The target is an IDEAL domain-containing protein.

Target sequence: MYRCEVQIMYDYISIHSIDYKNKVKSKDLEQYLTCDLGLIKESHLKFYKIINQVFVRVNGILARKDGSYAYDSLDGIEEINLIEIDVPSEIDHILEQELADMANAIAKNCSWIIDDDHGLE

Starting binder sequence: MILAVLRELIANREAGSPSPKESHAIRIVLDDLEAGLISPEERVYAPPLLRVSSAAASGDPEKYRAALDEAEREVERILRQ

Modelled complex:
Amino acid sequence: MYRCEVQIMYDYISIHSIDYKNKVKSKDLEQYLTCDLGLIKESHLKFYKIINQVFVRVNGILARKDGSYAYDSLDGIEEINLIEIDVPSEIDHILEQELADMANAIAKNCSWIIDDDHGLE
Amino acid sequence: MILAVLRELIANREAGSPSPKESHAIRIVLDDLEAGLISPEERVYAPPLLRVSSAAASGDPEKYRAALDEAEREVERILRQ
Repeated sequence: MYRCEVQIMYDYISIHSIDYKNKVKSKDLEQYLTCDLGLIKESHLKFYKIINQVFVRVNGILARKDGSYAYDSLDGIEEINLIEIDVPSEIDHILEQELADMANAIAKNCSWIIDDDHGLE
Repeated sequence: MILAVLRELIANREAGSPSPKESHAIRIVLDDLEAGLISPEERVYAPPLLRVSSAAASGDPEKYRAALDEAEREVERILRQ
């Protein structure tokens, strides 16, 4: 095949408030992620969990109204409107289900939506 | 890879800011750089990406496009040696 995936970007699951309007307190979300979902906090708004021997990163982010953000530091961010779960390039369906369960739990807890992770708008 | 991310950003520079997917790609690279997970041959592309990320943080579409113009020239220079 001459071409395969031409614009391969990193896969991820995006969970955010409708139109990125509503925000939740960083500390409240960090408590939920660590206490209820069993994530390990690495630093402010940066978490991970080892699922089926795969290292899964989860970040809390304050995004702009269009869902974009400029990444330089999460320090000092006290409210967020977006969670990103970094999805490894190859996952089995057990890990896929675990990630879907995590995303659904976060969405329900925050009254947020799970966005199409490949949508370009 | 940093080069692949830069090429995607360069191709879409007229948007004036990274898309949500592009914002994520920049974050992954920066997180991997901090963790020491980027190979030496890819790390040469880190300075132009860092400048693009900083320009994106300014919120100024012209600074963002200018940073990508310069990144494009720098990538070409690196590929020539």

All structures and binding effects described here are computed predictions, with no experimental measurement behind them.

## Mutant 1: H24R

Q: Binder His24, on helix 2, rests against target Tyr10, Tyr12 and Glu84. What does H24R do?

A: Predicted affinity rises, and this mutant becomes the working design. The binder shifts, with Arg24 forming salt bridges to target Glu84 and Asp117. A long, positive side chain probably suits this acidic patch.

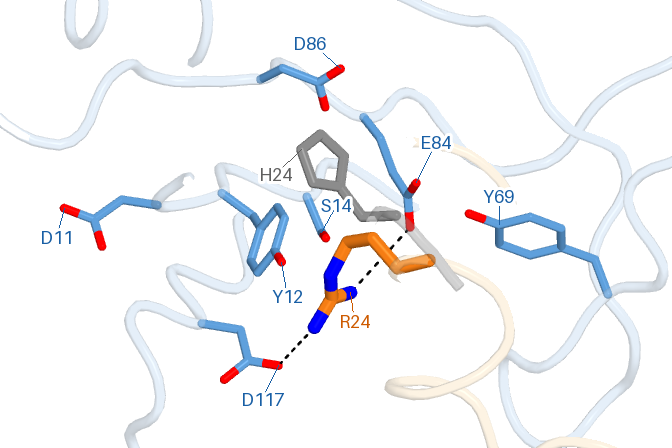
H24R near target Tyr12, Glu84 and Asp117, with the old side chain gray, the new one orange and target residues blue. Dashes in these pictures mark polar contacts in a single prediction; some don't hold up in repeat predictions, and the text doesn't count them.

## Mutant 2: S23A/R24M

Q: Binder Ser23 hydrogen-bonds to the backbone of target Tyr69, while its neighbor Arg24 pairs with target Glu84 and Asp117. How does S23A/R24M fare?

A: Predicted affinity falls sharply. No reliable binding arrangement emerges. Both edits remove polar groups, and either could be responsible.

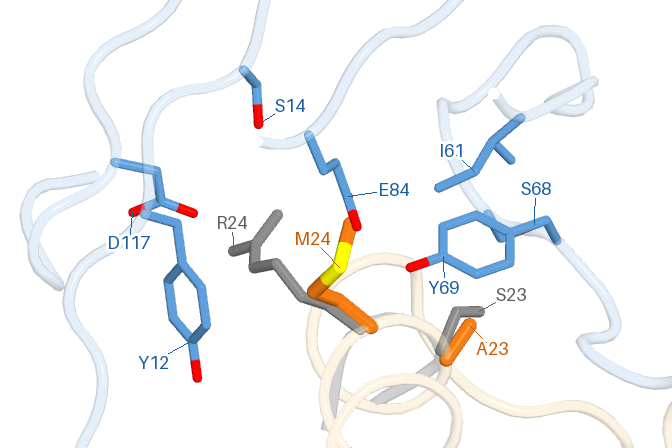
S23A/R24M overlaid on the earlier pose, near target Tyr69, Glu84 and Asp117.

## Mutant 3: E8R/L30K

Q: Binder Glu8, on helix 1, has no lasting target contact, and Leu30, on helix 2, leans on target Tyr71. What follows from E8R/L30K?

A: Predicted affinity rises greatly, and both edits join the working design. Lys30 hydrogen-bonds to the backbone of target Tyr71, which now contacts binder Ala57 instead of Arg27 and Asp31. This rearrangement may explain the gain, though neither edit is tested alone.

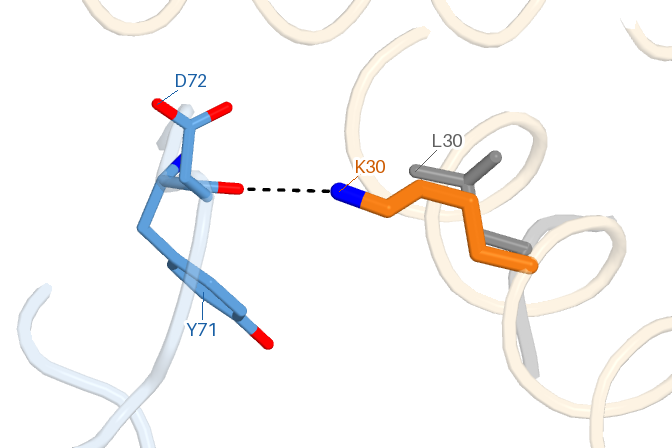
L30K beside target Tyr71 and Asp72.

## Mutant 4: D31W

Q: On helix 2, binder Asp31 forms a salt bridge with target Lys46 but sits near the target's negative Asp86. What happens with D31W?

A: Predicted affinity falls. The tryptophan lies against target Lys46, Arg57 and Asn59, but that packing apparently cannot replace the salt bridge.

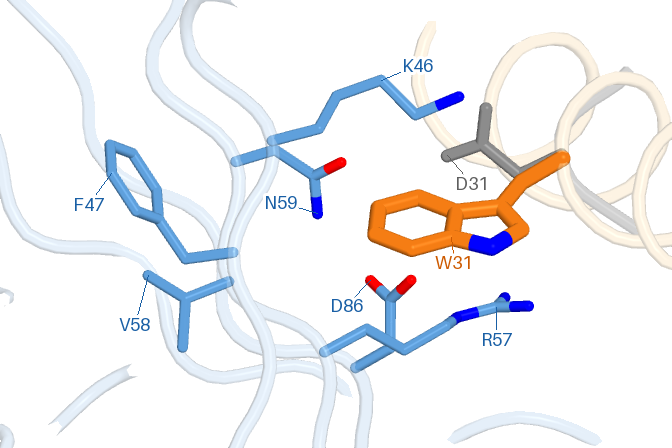
D31W among target Lys46, Arg57, Asn59 and Asp86.

## Mutant 5: R24E

Q: Binder Arg24 now touches target Tyr12, hydrogen-bonds to Ser14 and pairs with Glu84. What is the effect of R24E?

A: There is a steep fall in predicted affinity. The binder cannot be placed with confidence, plausibly because the new glutamate repels target Glu84.

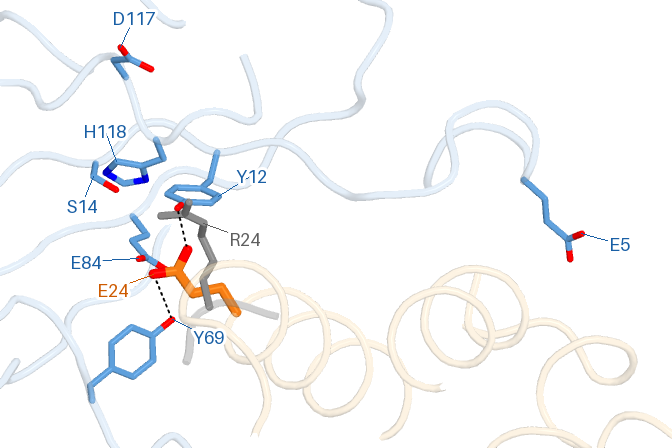
R24E near target Tyr12, Ser14 and Glu84.

## Mutant 6: M1N/S23Y

Q: The binder's terminal Met1 grazes target Gln7, and its Ser23 fits against target Ser68 and Tyr69. How does M1N/S23Y compare?

A: Predicted affinity drops far below that of the working design. Asn1 makes a backbone hydrogen bond to target Tyr10. Tyr23 reaches target Ala70 but loses the bond to Tyr69, and binder Pro20 and Ser54 lose contacts too. The ring may be too bulky here, although its effect is not isolated.

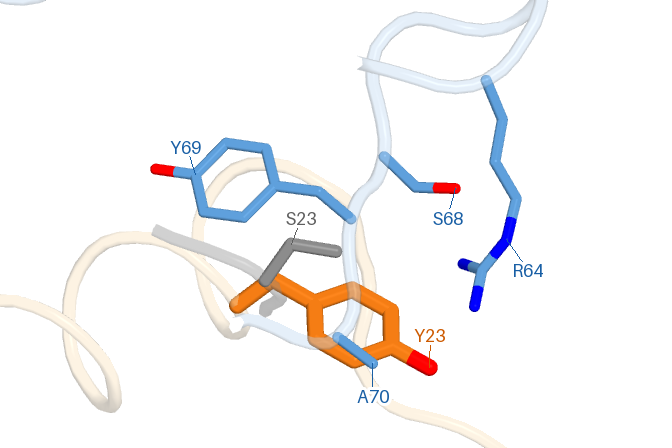
S23Y beside target Ser68, Tyr69 and Ala70.

## Mutant 7: R24Q/L37Y

Q: Binder Arg24 pairs with target Glu84, while Leu37, in a binder loop, brushes target Met1 and Tyr2. What does R24Q/L37Y bring?

A: It lowers predicted affinity. Gln24 hydrogen-bonds to Glu84 without a salt bridge, and Tyr37 only skims target Phe55. The missing charge is the likelier cause.

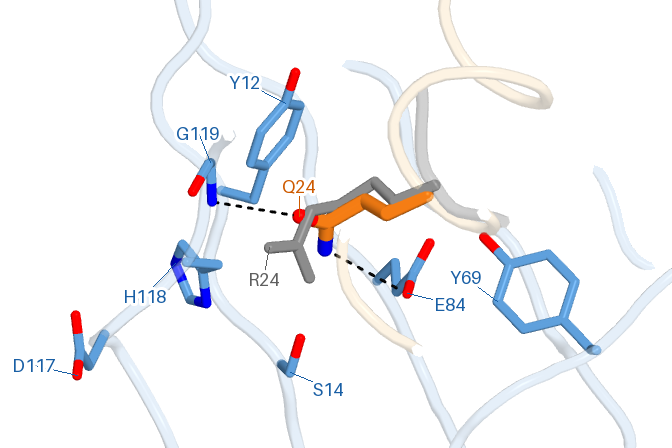
R24Q near target Tyr12, Ser14 and Glu84.

## Mutant 8: P20Y

Q: Binder Pro20, early in helix 2, nestles against the target loop of Asp66, Gly67 and Ser68. Where does P20Y lead?

A: Predicted affinity declines. The tyrosine hydrogen-bonds to target Asp117 but leaves Asp66, and binder Arg24 loses its salt bridge to target Glu84. The new bond seems a poor trade.

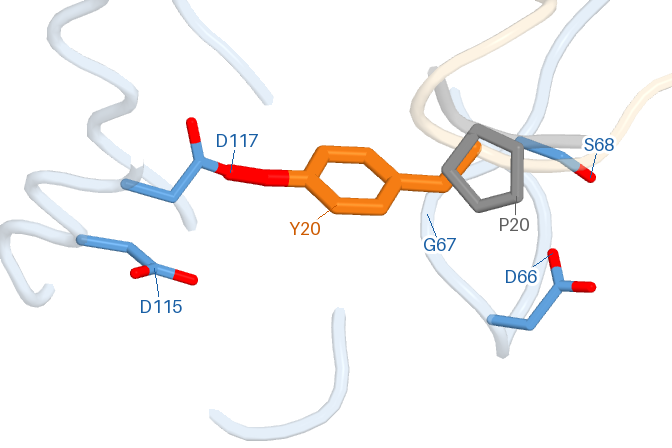
P20Y with target Asp66, Gly67, Ser68 and Asp117.

## Mutant 9: M1V/L37I

Q: Binder Met1 lightly touches target Gln7, and binder Leu37 the target's first two residues. What comes of M1V/L37I?

A: Predicted affinity is about unchanged, and the working design stays. Val1 grazes target Met9 and Tyr10, while Ile37 has no steady partner, suggesting that these side chains contribute little.

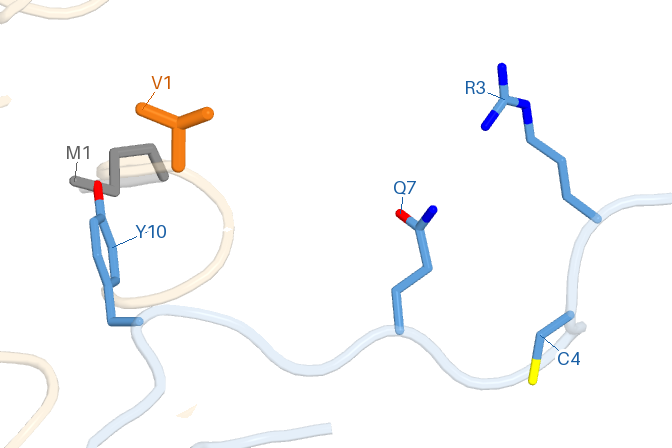
M1V near target Gln7 and Tyr10.

## Mutant 10: D31R

Q: Binder Asp31 lies near both its target partner Lys46 and the like-charged Asp86. What does reversing its charge with D31R do?

A: Predicted affinity falls heavily. Arg31 pairs with Asp86, but the Lys46 bridge disappears, as does the one from binder Asp32 to target Arg57. These positive target residues appear to favor an acidic partner.

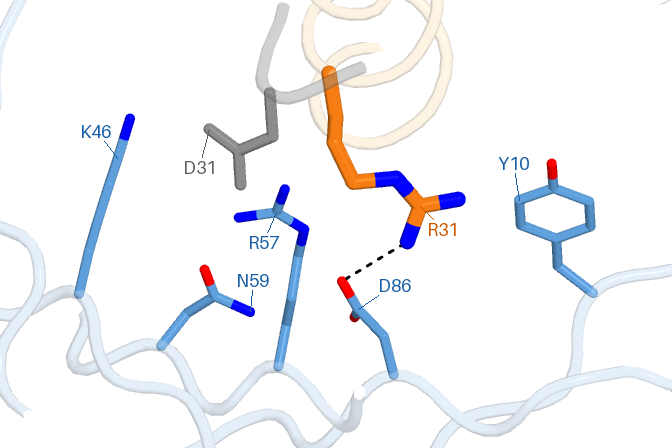
D31R among target Lys46, Arg57 and Asp86.

## Mutant 11: R27Y

Q: Binder Arg27, midway along helix 2, bridges target Glu84 and Asp86 and hydrogen-bonds to Tyr69, close to the target's positive Arg57. How does R27Y turn out?

A: A large fall in predicted affinity results. Tyr27 lies against target Tyr69 and Leu74, which probably cannot make up for the lost polar network.

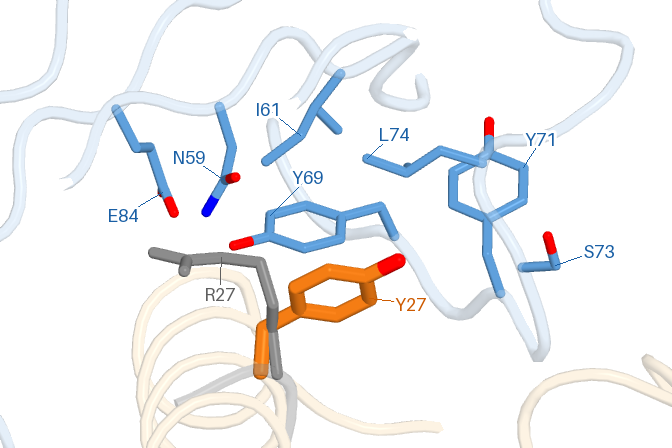
R27Y with target Asn59, Tyr69, Leu74 and Glu84.

## Mutant 12: S23M

Q: Binder Ser23 touches target Ser68 and bonds to the Tyr69 backbone. What about S23M?

A: Predicted affinity plunges. Met23 hardly reaches Tyr69, the binder shifts, and its Pro20 leaves target Gly67 and Ser68. This spot seems to need a small hydrogen-bonding residue.

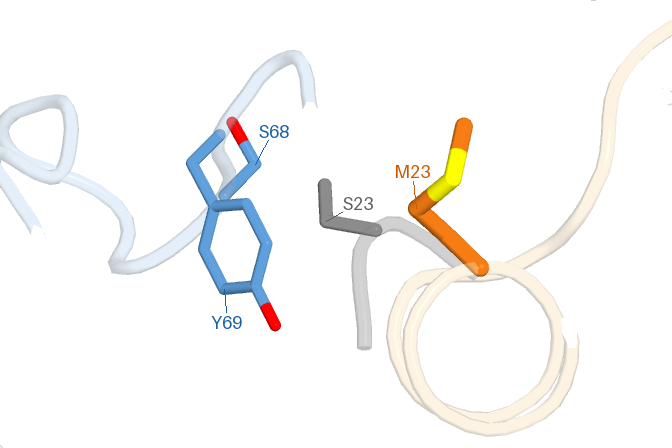
S23M beside target Ser68 and Tyr69.

## Mutant 13: R8W

Q: Binder Arg8, on helix 1, has no persistent target partner. What does R8W do?

A: Predicted affinity falls. Trp8 has no steady partner either, so the contacts do not explain the result.

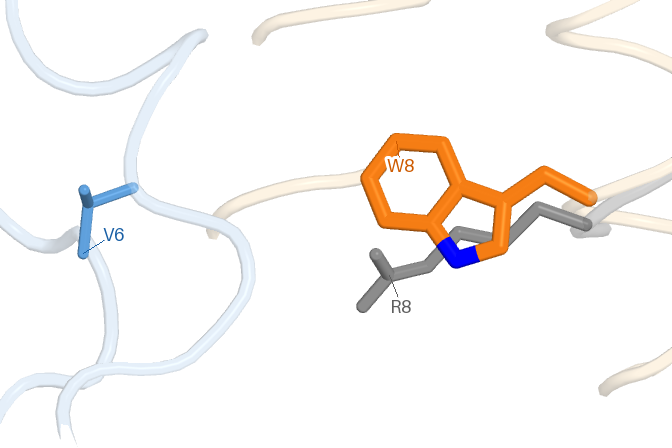
R8W with target Val6.

## Mutant 14: R27Q/D32W

Q: Binder Arg27 pairs with target Glu84 and Asp86, and binder Asp32, further along helix 2, with target Arg57. How does R27Q/D32W fare?

A: Predicted affinity is much lower. Gln27 keeps only packing against target Tyr69, and Trp32 brushes target Met9. The lost salt bridges probably matter, though each edit's share is unknown.

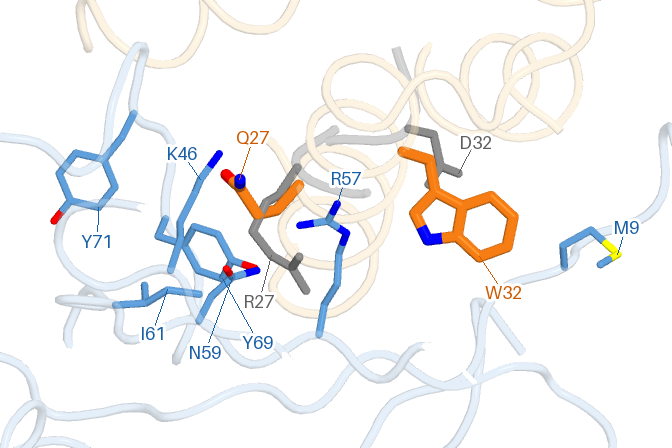
R27Q/D32W near target Met9, Arg57 and Tyr69.

## Mutant 15: S23Q/A56L

Q: Binder Ser23 bonds to target Tyr69, while Ala56, on binder helix 3, just reaches target Arg64 and Ala70. What follows from S23Q/A56L?

A: Predicted affinity falls steeply. Gln23 keeps the backbone bond, yet binder Pro20 loses loop contacts and binder Ser54 loses its hydrogen bond to target Asp72. Added bulk at either site could be responsible.

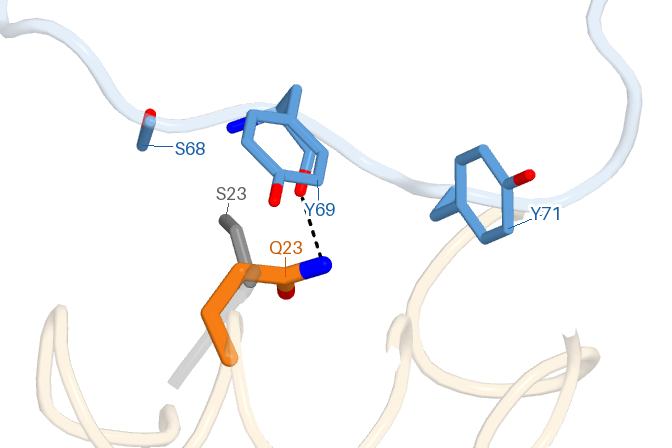
S23Q beside target Ser68, Tyr69 and Tyr71.

## Mutant 16: A56L

Q: Binder Ala56 makes only glancing contact with target Arg64 and Ala70. What does A56L do alone?

A: It too lowers predicted affinity greatly. Leu56 presses on Ala70, but binder Ser54 and Ala57 lose their respective target partners, Asp72 and Tyr71. Leucine may wedge helix 3 away, and could by itself account for the previous result.

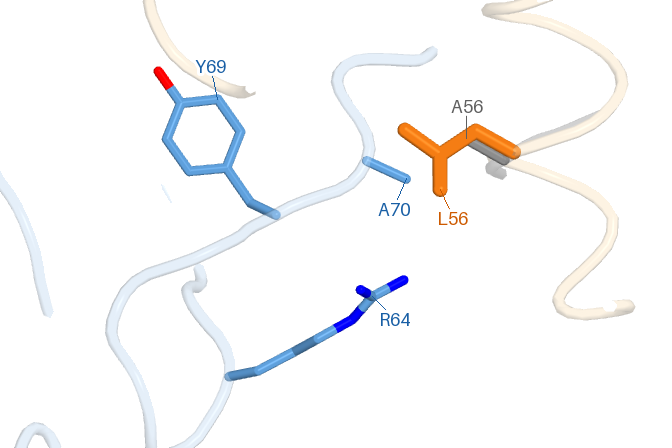
A56L near target Arg64, Tyr69 and Ala70.

## Mutant 17: P20L/L37R

Q: Binder Pro20 lies along target Asp66 through Ser68, and binder Leu37 skims the target's N-terminus. What is the effect of P20L/L37R?

A: Predicted affinity drops sharply. Leu20 retains only target Gly67, while Arg37 meets target Phe55 near the positive Arg57. A poorer loop fit and charge repulsion may both contribute.

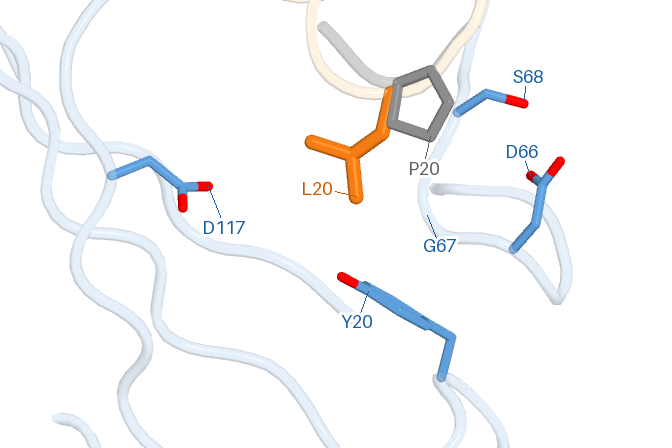
P20L with target Asp66, Gly67 and Ser68.

## Mutant 18: A57M

Q: Binder Ala57, on helix 3, sits against target Tyr71. How does A57M compare?

A: The fall in predicted affinity is large. Met57 spreads across target Ala70, Tyr71 and Asp72, but binder Ser54 loses its bond to Asp72, suggesting that the longer side chain disturbs a close fit.

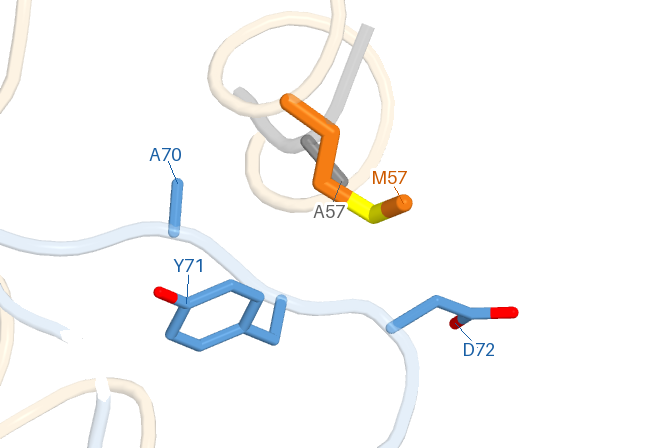
A57M beside target Ala70, Tyr71 and Asp72.

## Mutant 19: M1D/A56F

Q: Binder Met1 grazes target Gln7, as binder Ala56 does target Arg64 and Ala70. What happens with M1D/A56F?

A: Predicted affinity falls a long way. Asp1 finds no steady partner. Phe56 contacts target Arg64, Tyr69 and Ala70, but binder Ser54 and Ala57 lose their contacts as with A56L. Bulk at position 56 is the likely cause, though M1D may contribute.

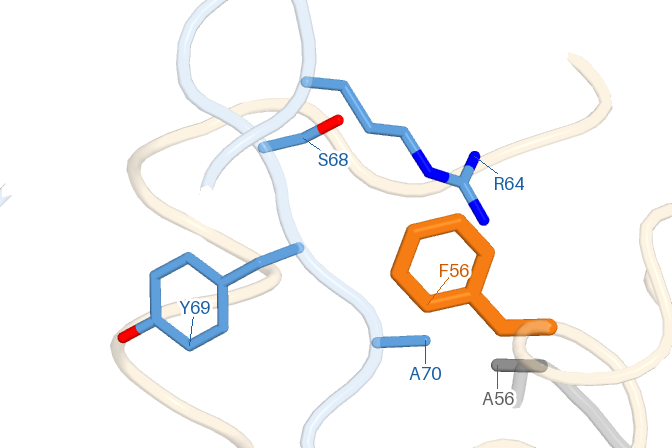
A56F near target Arg64, Tyr69 and Ala70.

## What the target favors

The best design is mutant 3, which carries E8R/H24R/L30K and has a much higher predicted affinity than the starting binder.

Final sequence: MILAVLRRLIANREAGSPSPKESRAIRIVKDDLEAGLISPEERVYAPPLLRVSSAAASGDPEKYRAALDEAEREVERILRQ

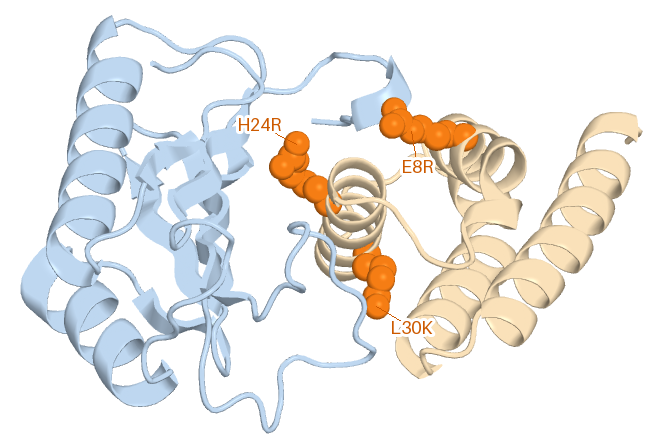
The final complex, with the target pale blue, the binder pale orange and the E8R/H24R/L30K side chains as orange spheres.

The predictions favor an interface carried by binder helix 2, with charges matched to the target. Arginine suits position 24, facing target Glu84, and position 27, facing Glu84 and Asp86. Acidic residues at binder positions 31 and 34 meet target Lys46, and another at 32 meets Arg57. Binder Ile28 supplies packing against target Tyr12, and binder Lys30 bonds to the backbone of target Tyr71.

Along the target loop from Asp66 to Asp72, the predictions favor compact binder residues: proline at 20, hydrogen-bonding serines at 23 and 54, and alanines at 56 and 57. Binder positions 1 and 37 tolerate conservative edits, while position 8 prefers arginine to tryptophan for no evident reason. The changes to avoid are removing or reversing the paired charges and adding bulk against that loop, where predicted affinity falls even when the new side chain gains contacts of its own.